# An antibody Fv against POP5

## The starting design and its site

The starting design is an antibody Fv modelled against a largely helical surface of POP5, a ribonuclease P/MRP protein subunit from sordariomyceta.

Target sequence: MVRIKERYLLVKILYPNELGNRSDLPDVVVINQPTTDQLNPAGILRAIRAEVANLFGDYGSGLIEGGNLGVKYFSQATSTFILRISRSSYRLVWAALTFMNSVPVKNGKPCVFRVVHQHVR

Starting design: VH: QVQLVQSGAEVKKPGASVKVSCKASGYTSLHNFNHWVRQAPGQGLEWMGYIFMLVGFTKYAQNFQDRVTMTRDTSISTAYMELSRLRSDDTAVYYCARLDILLKTRALHYWGQGTTVTVSS VL: DIVMSQSPSSLSASVGDRVTITCKSSQSLYYDLKGKNNLAWYQQKPGKSPKLLIYWGSTRASGVPDRFSGSGSGTDFTLTISSLQPEDFATYYCQQNTGGSTFGQGTKLEIK

Predicted structure:
Amino acid sequence: MVRIKERYLLVKILYPNELGNRSDLPDVVVINQPTTDQLNPAGILRAIRAEVANLFGDYGSGLIEGGNLGVKYFSQATSTFILRISRSSYRLVWAALTFMNSVPVKNGKPCVFRVVHQHVR
Amino acid sequence: QVQLVQSGAEVKKPGASVKVSCKASGYTSLHNFNHWVRQAPGQGLEWMGYIFMLVGFTKYAQNFQDRVTMTRDTSISTAYMELSRLRSDDTAVYYCARLDILLKTRALHYWGQGTTVTVSS
Amino acid sequence: DIVMSQSPSSLSASVGDRVTITCKSSQSLYYDLKGKNNLAWYQQKPGKSPKLLIYWGSTRASGVPDRFSGSGSGTDFTLTISSLQPEDFATYYCQQNTGGSTFGQGTKLEIK
Repeated sequence: MVRIKERYLLVKILYPNELGNRSDLPDVVVINQPTTDQLNPAGILRAIRAEVANLFGDYGSGLIEGGNLGVKYFSQATSTFILRISRSSYRLVWAALTFMNSVPVKNGKPCVFRVVHQHVR
Repeated sequence: QVQLVQSGAEVKKPGASVKVSCKASGYTSLHNFNHWVRQAPGQGLEWMGYIFMLVGFTKYAQNFQDRVTMTRDTSISTAYMELSRLRSDDTAVYYCARLDILLKTRALHYWGQGTTVTVSS
Repeated sequence: DIVMSQSPSSLSASVGDRVTITCKSSQSLYYDLKGKNNLAWYQQKPGKSPKLLIYWGSTRASGVPDRFSGSGSGTDFTLTISSLQPEDFATYYCQQNTGGSTFGQGTKLEIK
């Protein structure tokens, strides 16, 4: 069997700017709130590709074209998604996620994209 | 606070190479771009290129593509710029500057003190 | 490469004057994802390293006095000093930072 060297990144969308808005809720609930129903896998990919292009130019864009980057899982309710990324480009995608500061939708809330776990397959 | 400290002044003959170092203190993240910018006497700022410290990805300005090499040593938070085949018009102050993507800007927030390189017979 | 053109190349002004420096890029610097421009302004005093003044076209860096402001969008940008102070004697540079980087040629501000 040919070993395919890919990275899977578990990414949380966190809302630290929302802390203090709900005194009746624990901080962990507020920061981990569900994301907007306007966000979808296609929008996530479009934003990551745009940010990689802006940070790294044509080289970075080439590394993540086509099947080299995909969303394997997305949950609005848990504000969580999983990216499948080629071994050669996952650190560039991680840098792009770190640089992103709002949900990539029209009028998106400020947020942080935190890579919680990576897995090699 | 982040400080960028560069290596000392250099005097070189035409045809030689020079390697300038730039060490960061007060900060350990590898999520930054180390840029190199030079300034000839009485002239403006000239961008030479960058290295992304996490991966070692480089982008060079066209004018320097065939003569410059940028490297880094992540264990000591140090970036290097080597310019080969020196000529008298390479006499300049060479600055390192860093863009930290955690600050959510693409601007060069931190600058080294500059390294004077003099190329003379 | 994106070409950056500054004007004027130099100017003289008195303390208290309003000064404007312009910068044009050969391509739009507007970045749709952020709704902002990939444009920064720097101040450099003789013998010193450059200091960041403005980023994203109009956002003042920490510790930069209110008299400094950036405006414009796309290809045309302006740095304004609303009331010139003696310590503002310096050379000013615009910088595009889309993917790579390019600096304008600089504007030397002399105070008379």

All structures and binding changes described here come from computation on predicted interfaces, not from measurement. Antibody residues carry the prefix HC (heavy chain) or LC (light chain), and unprefixed residues belong to the target. Numbering runs sequentially along each chain.

The heavy chain covers a mostly hydrophobic patch. HC F33, HC F52 and HC F57 gather around target F56, while HC Y50 hydrogen-bonds to the backbone of L55. HC L54 and HC V55 lie against R91. In CDR-H3, HC I101 rests on A95 and F99, HC K104 hydrogen-bonds to the backbone of T98, and HC R106 forms a salt bridge with E51.

The light chain meets a more polar region. LC Y31 and LC K34 engage target E51, while LC N38 and the backbone of LC G99 hydrogen-bond to N54. LC W56 adds an aromatic contact with F99. Each candidate is built on the current lead, the best design so far, and compared with it.

## The CDR-H3 and CDR-L1 margins

The first candidate carries HC L102I, in CDR-H3, and its predicted binding parallels that of the starting design. Leucine only grazes target T98, and isoleucine makes no lasting contact. Moving a branch on a side chain so weakly engaged probably matters little, and the replacement is not kept.

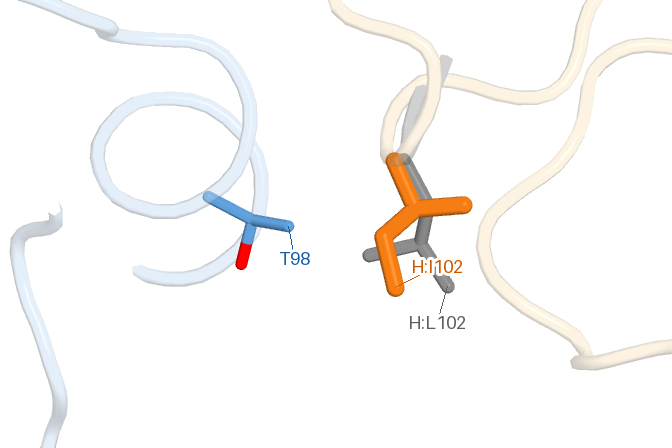
HC L102I beside target T98, with the old side chain in gray, the new one in orange and the target in blue. Dashes in these pictures mark polar contacts in a single prediction; the text counts only contacts that most of the models share.

With LC L33Y in place in CDR-L1, predicted binding stays level. Leucine touches target A47, E51 and P104, whereas tyrosine lies along the helix at A47 and A50. Its neighbor LC K34 gains a hydrogen bond to N101. The contacts gained and lost appear to balance, and the lead retains leucine.

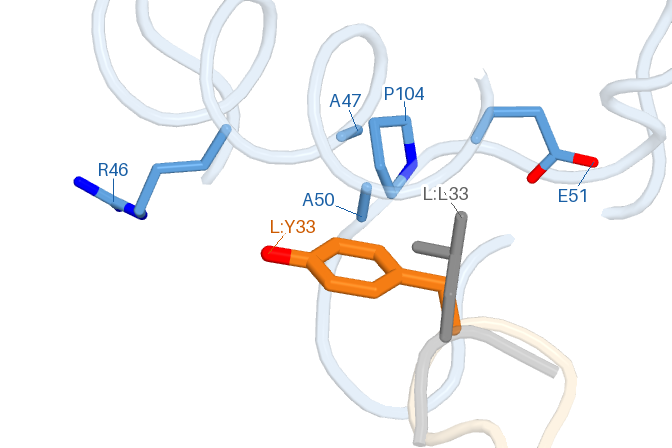
LC L33Y with target R46, A47, A50, E51 and P104.

## The hydrophobic patch and its polar neighbor

The next candidate introduces HC F52L into CDR-H2; relative to the current lead, modelled binding persists essentially unchanged. Phenylalanine spans target F56 and A95, but the smaller leucine reaches only F56. HC I101 also loses A95, and both LC L33 and LC K34 disengage from E51, although the lysine gains a hydrogen bond to N101. The contacts do not explain why these losses cost so little. Phenylalanine stays.

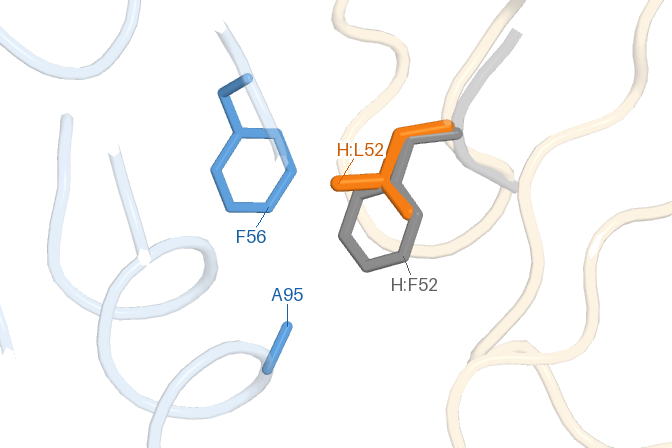
HC F52L with target F56 and A95.

Engineered into the current lead, the CDR-L1 replacement LC N38Q is predicted to preserve binding. Glutamine offers the same amide on a longer arm and maintains the hydrogen bond to target N54, which may be what this position requires. HC K104 loses contact with F99 at no evident cost. The lead is unchanged.

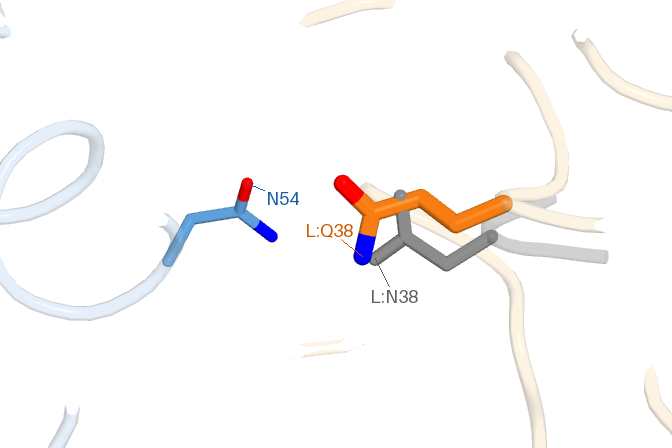
LC N38Q beside target N54.

## CDR-H2 at target R91 and L92

Predicted binding of the HC V55T candidate parallels that of the current lead. Valine touches target R91 and L92, while threonine touches only R91. Threonine exchanges a methyl group for a hydroxyl but has much the same branched shape, so added polarity alone seems to offer little. The replacement is set aside.

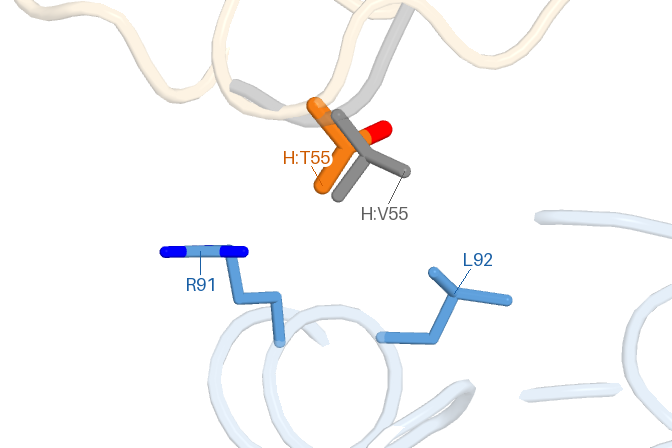
HC V55T with target R91 and L92.

With HC V55S in place, predicted binding rises sharply. Serine also keeps R91 and gives up L92, but now HC F57 takes over the L92 contact, and HC H31 in CDR-H1 settles against target W94 and T98.

Valine and threonine both branch at the beta carbon, close to the backbone, whereas serine is smaller and unbranched. A reasonable inference is that removing this bulk lets the surrounding loops sit more closely on the helix. HC V55S is carried forward.

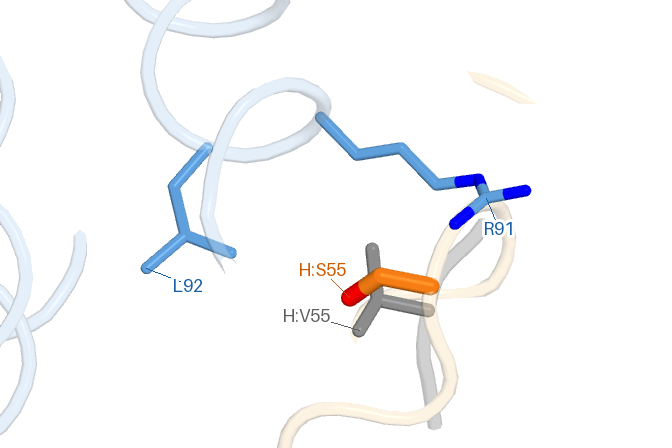
HC V55S with target R91 and L92.

## The aromatic rings around target F56

The next replacement is HC F33L, in CDR-H1; relative to the current lead, computed binding remains about the same. Phenylalanine rests on target L55 and F56, which leucine scarcely reaches. HC Y50 gains contact with F56 and HC F52 with R91 and L92, while HC I101 loses A95. The neighboring rings may compensate for the shorter side chain. The lead keeps phenylalanine.

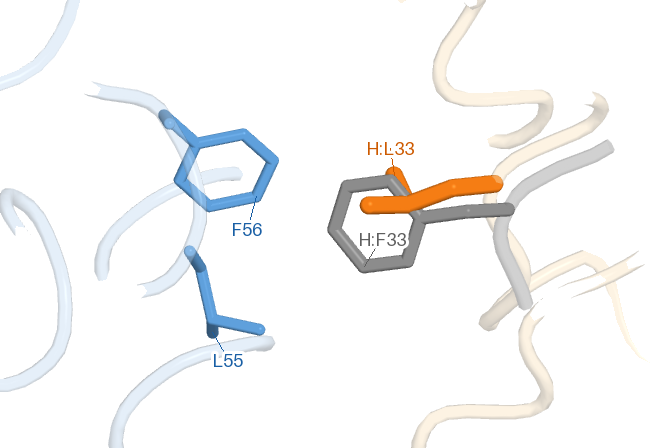
HC F33L with target L55 and F56.

Engineered into the current lead, HC F52W greatly loosens predicted binding. Tryptophan touches target F56 and A95 just as phenylalanine does, so the visible losses lie elsewhere. HC H31 leaves W94 and T98, and HC F57 leaves L92, undoing the contacts that arrived with HC V55S. The larger indole probably props the heavy chain away from the helix. This candidate is dropped.

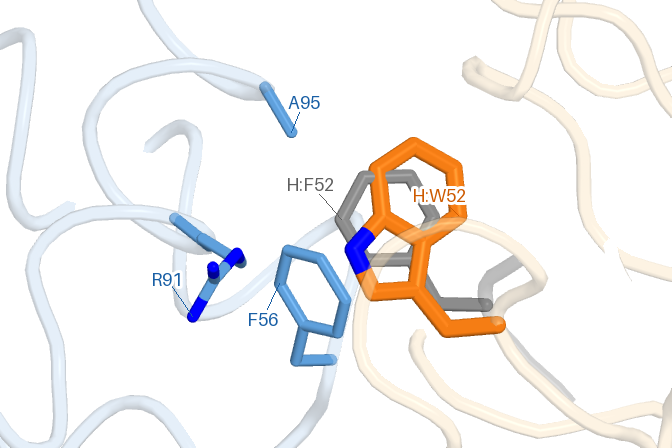
HC F52W with target F56, R91 and A95.

## Heavy-chain contacts near target F99 and Y59

The candidate carrying HC I101L, in CDR-H3, is predicted to outperform the current lead. Isoleucine in this background touches target A95, T98 and F99. Leucine keeps A95 and F99 but releases T98, which now forms a hydrogen bond with HC H31. Moving the branch away from the backbone plausibly makes room for that bond while preserving hydrophobic cover. HC I101L joins HC V55S in the lead.

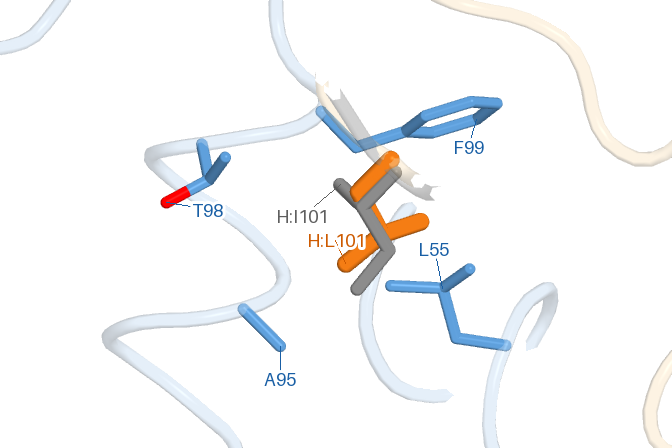
HC I101L with target L55, A95, T98 and F99.

With HC K59L in place in CDR-H2, modelled binding rises. Lysine only brushes target F56, whereas leucine lies against target Y59. A nonpolar side chain probably suits this aromatic surface better than a flexible, charged one. The gain comes despite the loss of a hydrogen bond between LC K34 and N101, and the lead becomes HC V55S+K59L+I101L.

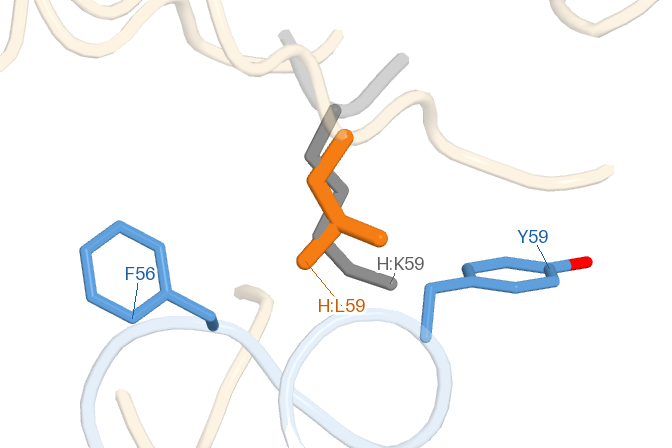
HC K59L with target F56 and Y59.

## The surface from target L55 to G60

The next candidate carries HC F57H, also in CDR-H2; relative to the current lead, predicted binding deteriorates. Phenylalanine covers target F56, Y59, G60 and L92, while histidine retains only F56 and Y59. LC K34 recovers its hydrogen bond to N101. The smaller, more polar ring may give up hydrophobic contact without making a bond of its own in return, and it is not kept.

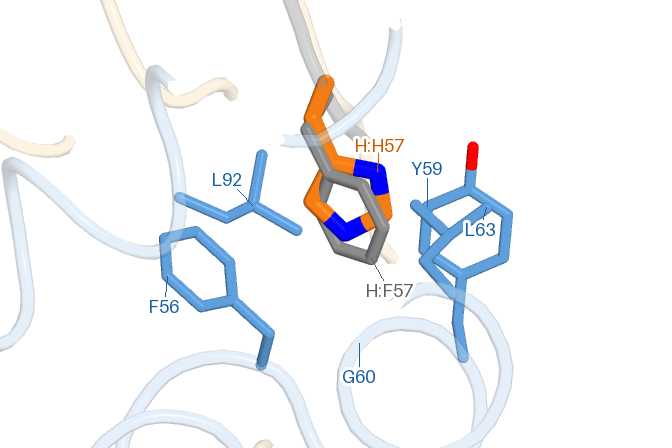
HC F57H with target F56, Y59, G60, L63 and L92.

Engineered into the lead as it now stands, HC F33L loosens predicted binding. As before, leucine falls almost out of reach of target L55 and F56, while HC Y50 picks up F56 and HC F52 picks up R91 and L92. These contacts do not show why the outcome differs. Tolerance in one background evidently need not carry over to another, and phenylalanine remains.

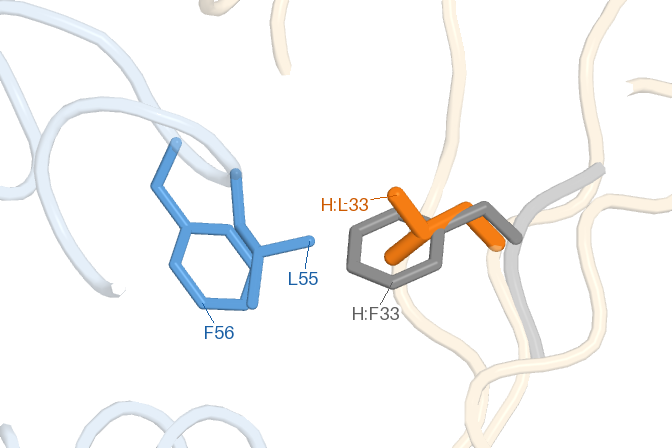
HC F33L beside target L55 and F56.

## CDR-H3 between target N54 and F99

Predicted binding of the HC R106G candidate surpasses that of the current lead. In that lead, arginine hydrogen-bonds to the backbone of target N54 and L55 and lies against both residues and F99. Glycine retains only a faint contact with F99, but the rest of CDR-H3 engages more fully. HC L101 reaches L55, HC L102 meets T98, and HC K104 hydrogen-bonds to the backbone of M100.

Less bulk, greater backbone freedom or both may let the loop fit more closely. Even a well-connected side chain can apparently cost its neighbors more than it contributes. HC R106G is carried forward.

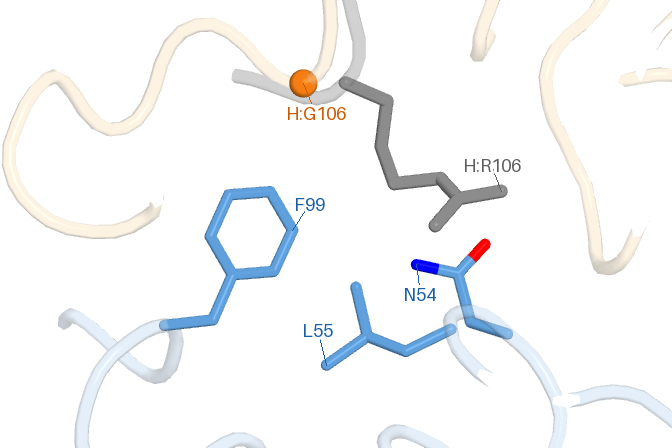
HC R106G with target N54, L55 and F99.

## The aromatic positions of CDR-H2

With HC F52L placed in this lead, computed binding stays level. Leucine now maintains contact with both target F56 and A95, though HC F57 loses G60 and LC K34 loses N101. Taken with the earlier candidates, this suggests that the position accommodates a smaller hydrophobic group much more readily than a larger one. The lead retains phenylalanine.

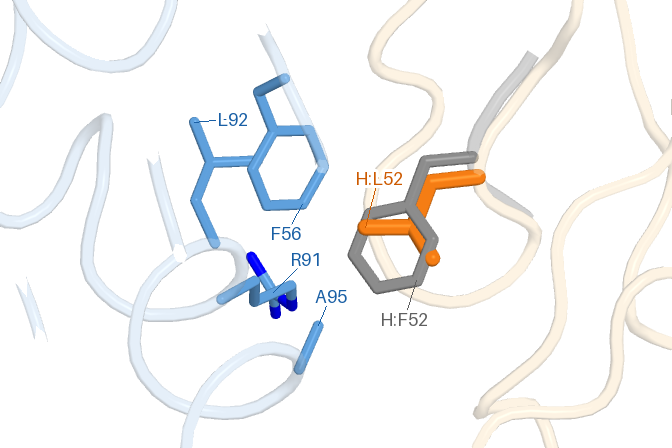
HC F52L with target F56, R91, L92 and A95.

The next replacement is HC F57D; relative to the current lead, predicted binding persists largely unchanged. Aspartate gives up target F56, G60 and L92, but stays against Y59 and adds a hydrogen bond to it. That bond, which histidine does not make, may offset the lost hydrophobic contact. The comparison is tentative because the two candidates have different backgrounds. Aspartate is not adopted.

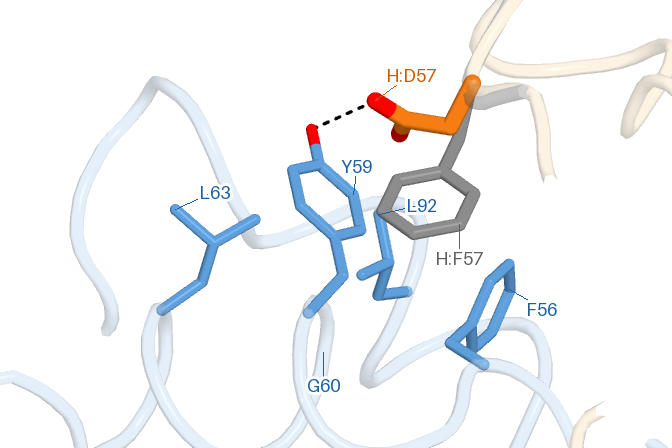
HC F57D with target F56, Y59, G60, L63 and L92.

## CDR-L1 at target E51

Engineered into the current lead, LC K34R is expected to preserve binding. Like lysine, arginine forms a salt bridge with target E51, hydrogen-bonds to the backbone of F99 and touches N101. Both it and HC K104 gain packing against F99, without evident benefit. Either positive side chain seems able to fill the role, and lysine stays.

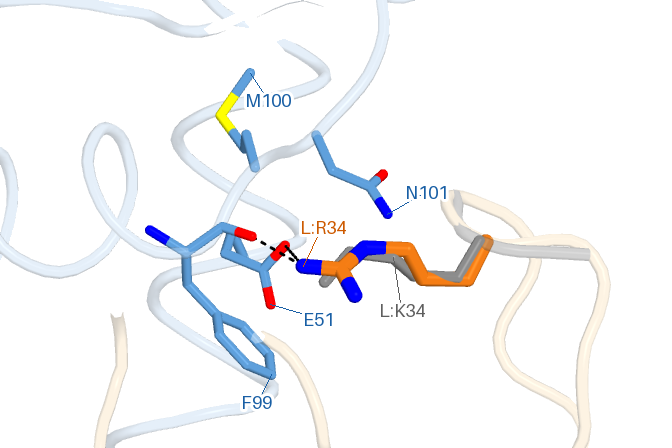
LC K34R with target E51, F99, M100 and N101.

## The whole interface

The best design overall is HC V55S+K59L+I101L+R106G, with the light chain unchanged. It is predicted to bind far better than the starting design, and its interface is modelled with confidence.

Final design: VH: QVQLVQSGAEVKKPGASVKVSCKASGYTSLHNFNHWVRQAPGQGLEWMGYIFMLSGFTLYAQNFQDRVTMTRDTSISTAYMELSRLRSDDTAVYYCARLDLLLKTGALHYWGQGTTVTVSS VL: DIVMSQSPSSLSASVGDRVTITCKSSQSLYYDLKGKNNLAWYQQKPGKSPKLLIYWGSTRASGVPDRFSGSGSGTDFTLTISSLQPEDFATYYCQQNTGGSTFGQGTKLEIK

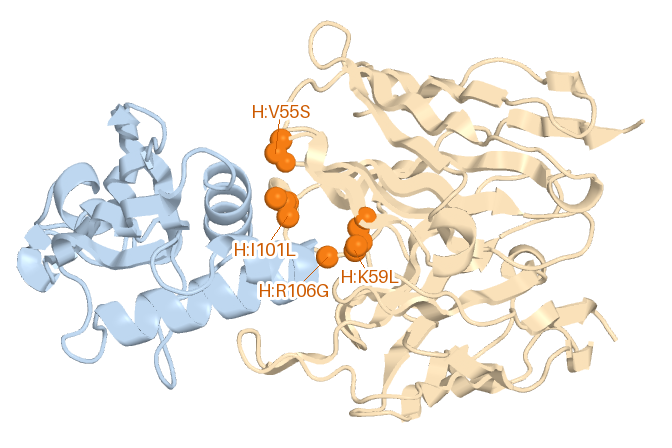
The whole final complex, with the target in pale blue, the binder in pale orange and the side chains that differ from the start as orange spheres.

On this face of POP5, the predictions favor hydrophobic cover over target L55, F56, Y59, A95 and F99. HC F33, HC F52, HC F57 and LC W56 supply rings, while leucine is preferred to lysine at HC 59 and to isoleucine at HC 101. Leucine is also tolerated at HC 52, as is an aspartate at HC 57 that hydrogen-bonds to target Y59.

Polar partners surround this patch. Target E51 pairs with LC Y31 and a positive side chain at LC 34, N54 with an amide at LC 38, and T98 with HC H31. HC Y50 and HC K104 hydrogen-bond to the target backbone.

The predictions also favor small residues where these appear to let neighbors approach the target, namely serine at HC 55 and glycine at HC 106. They argue against beta-branched residues at HC 55, arginine at HC 106, histidine at HC 57, leucine at HC 33 once HC L59 and HC L101 are present, and especially tryptophan at HC 52.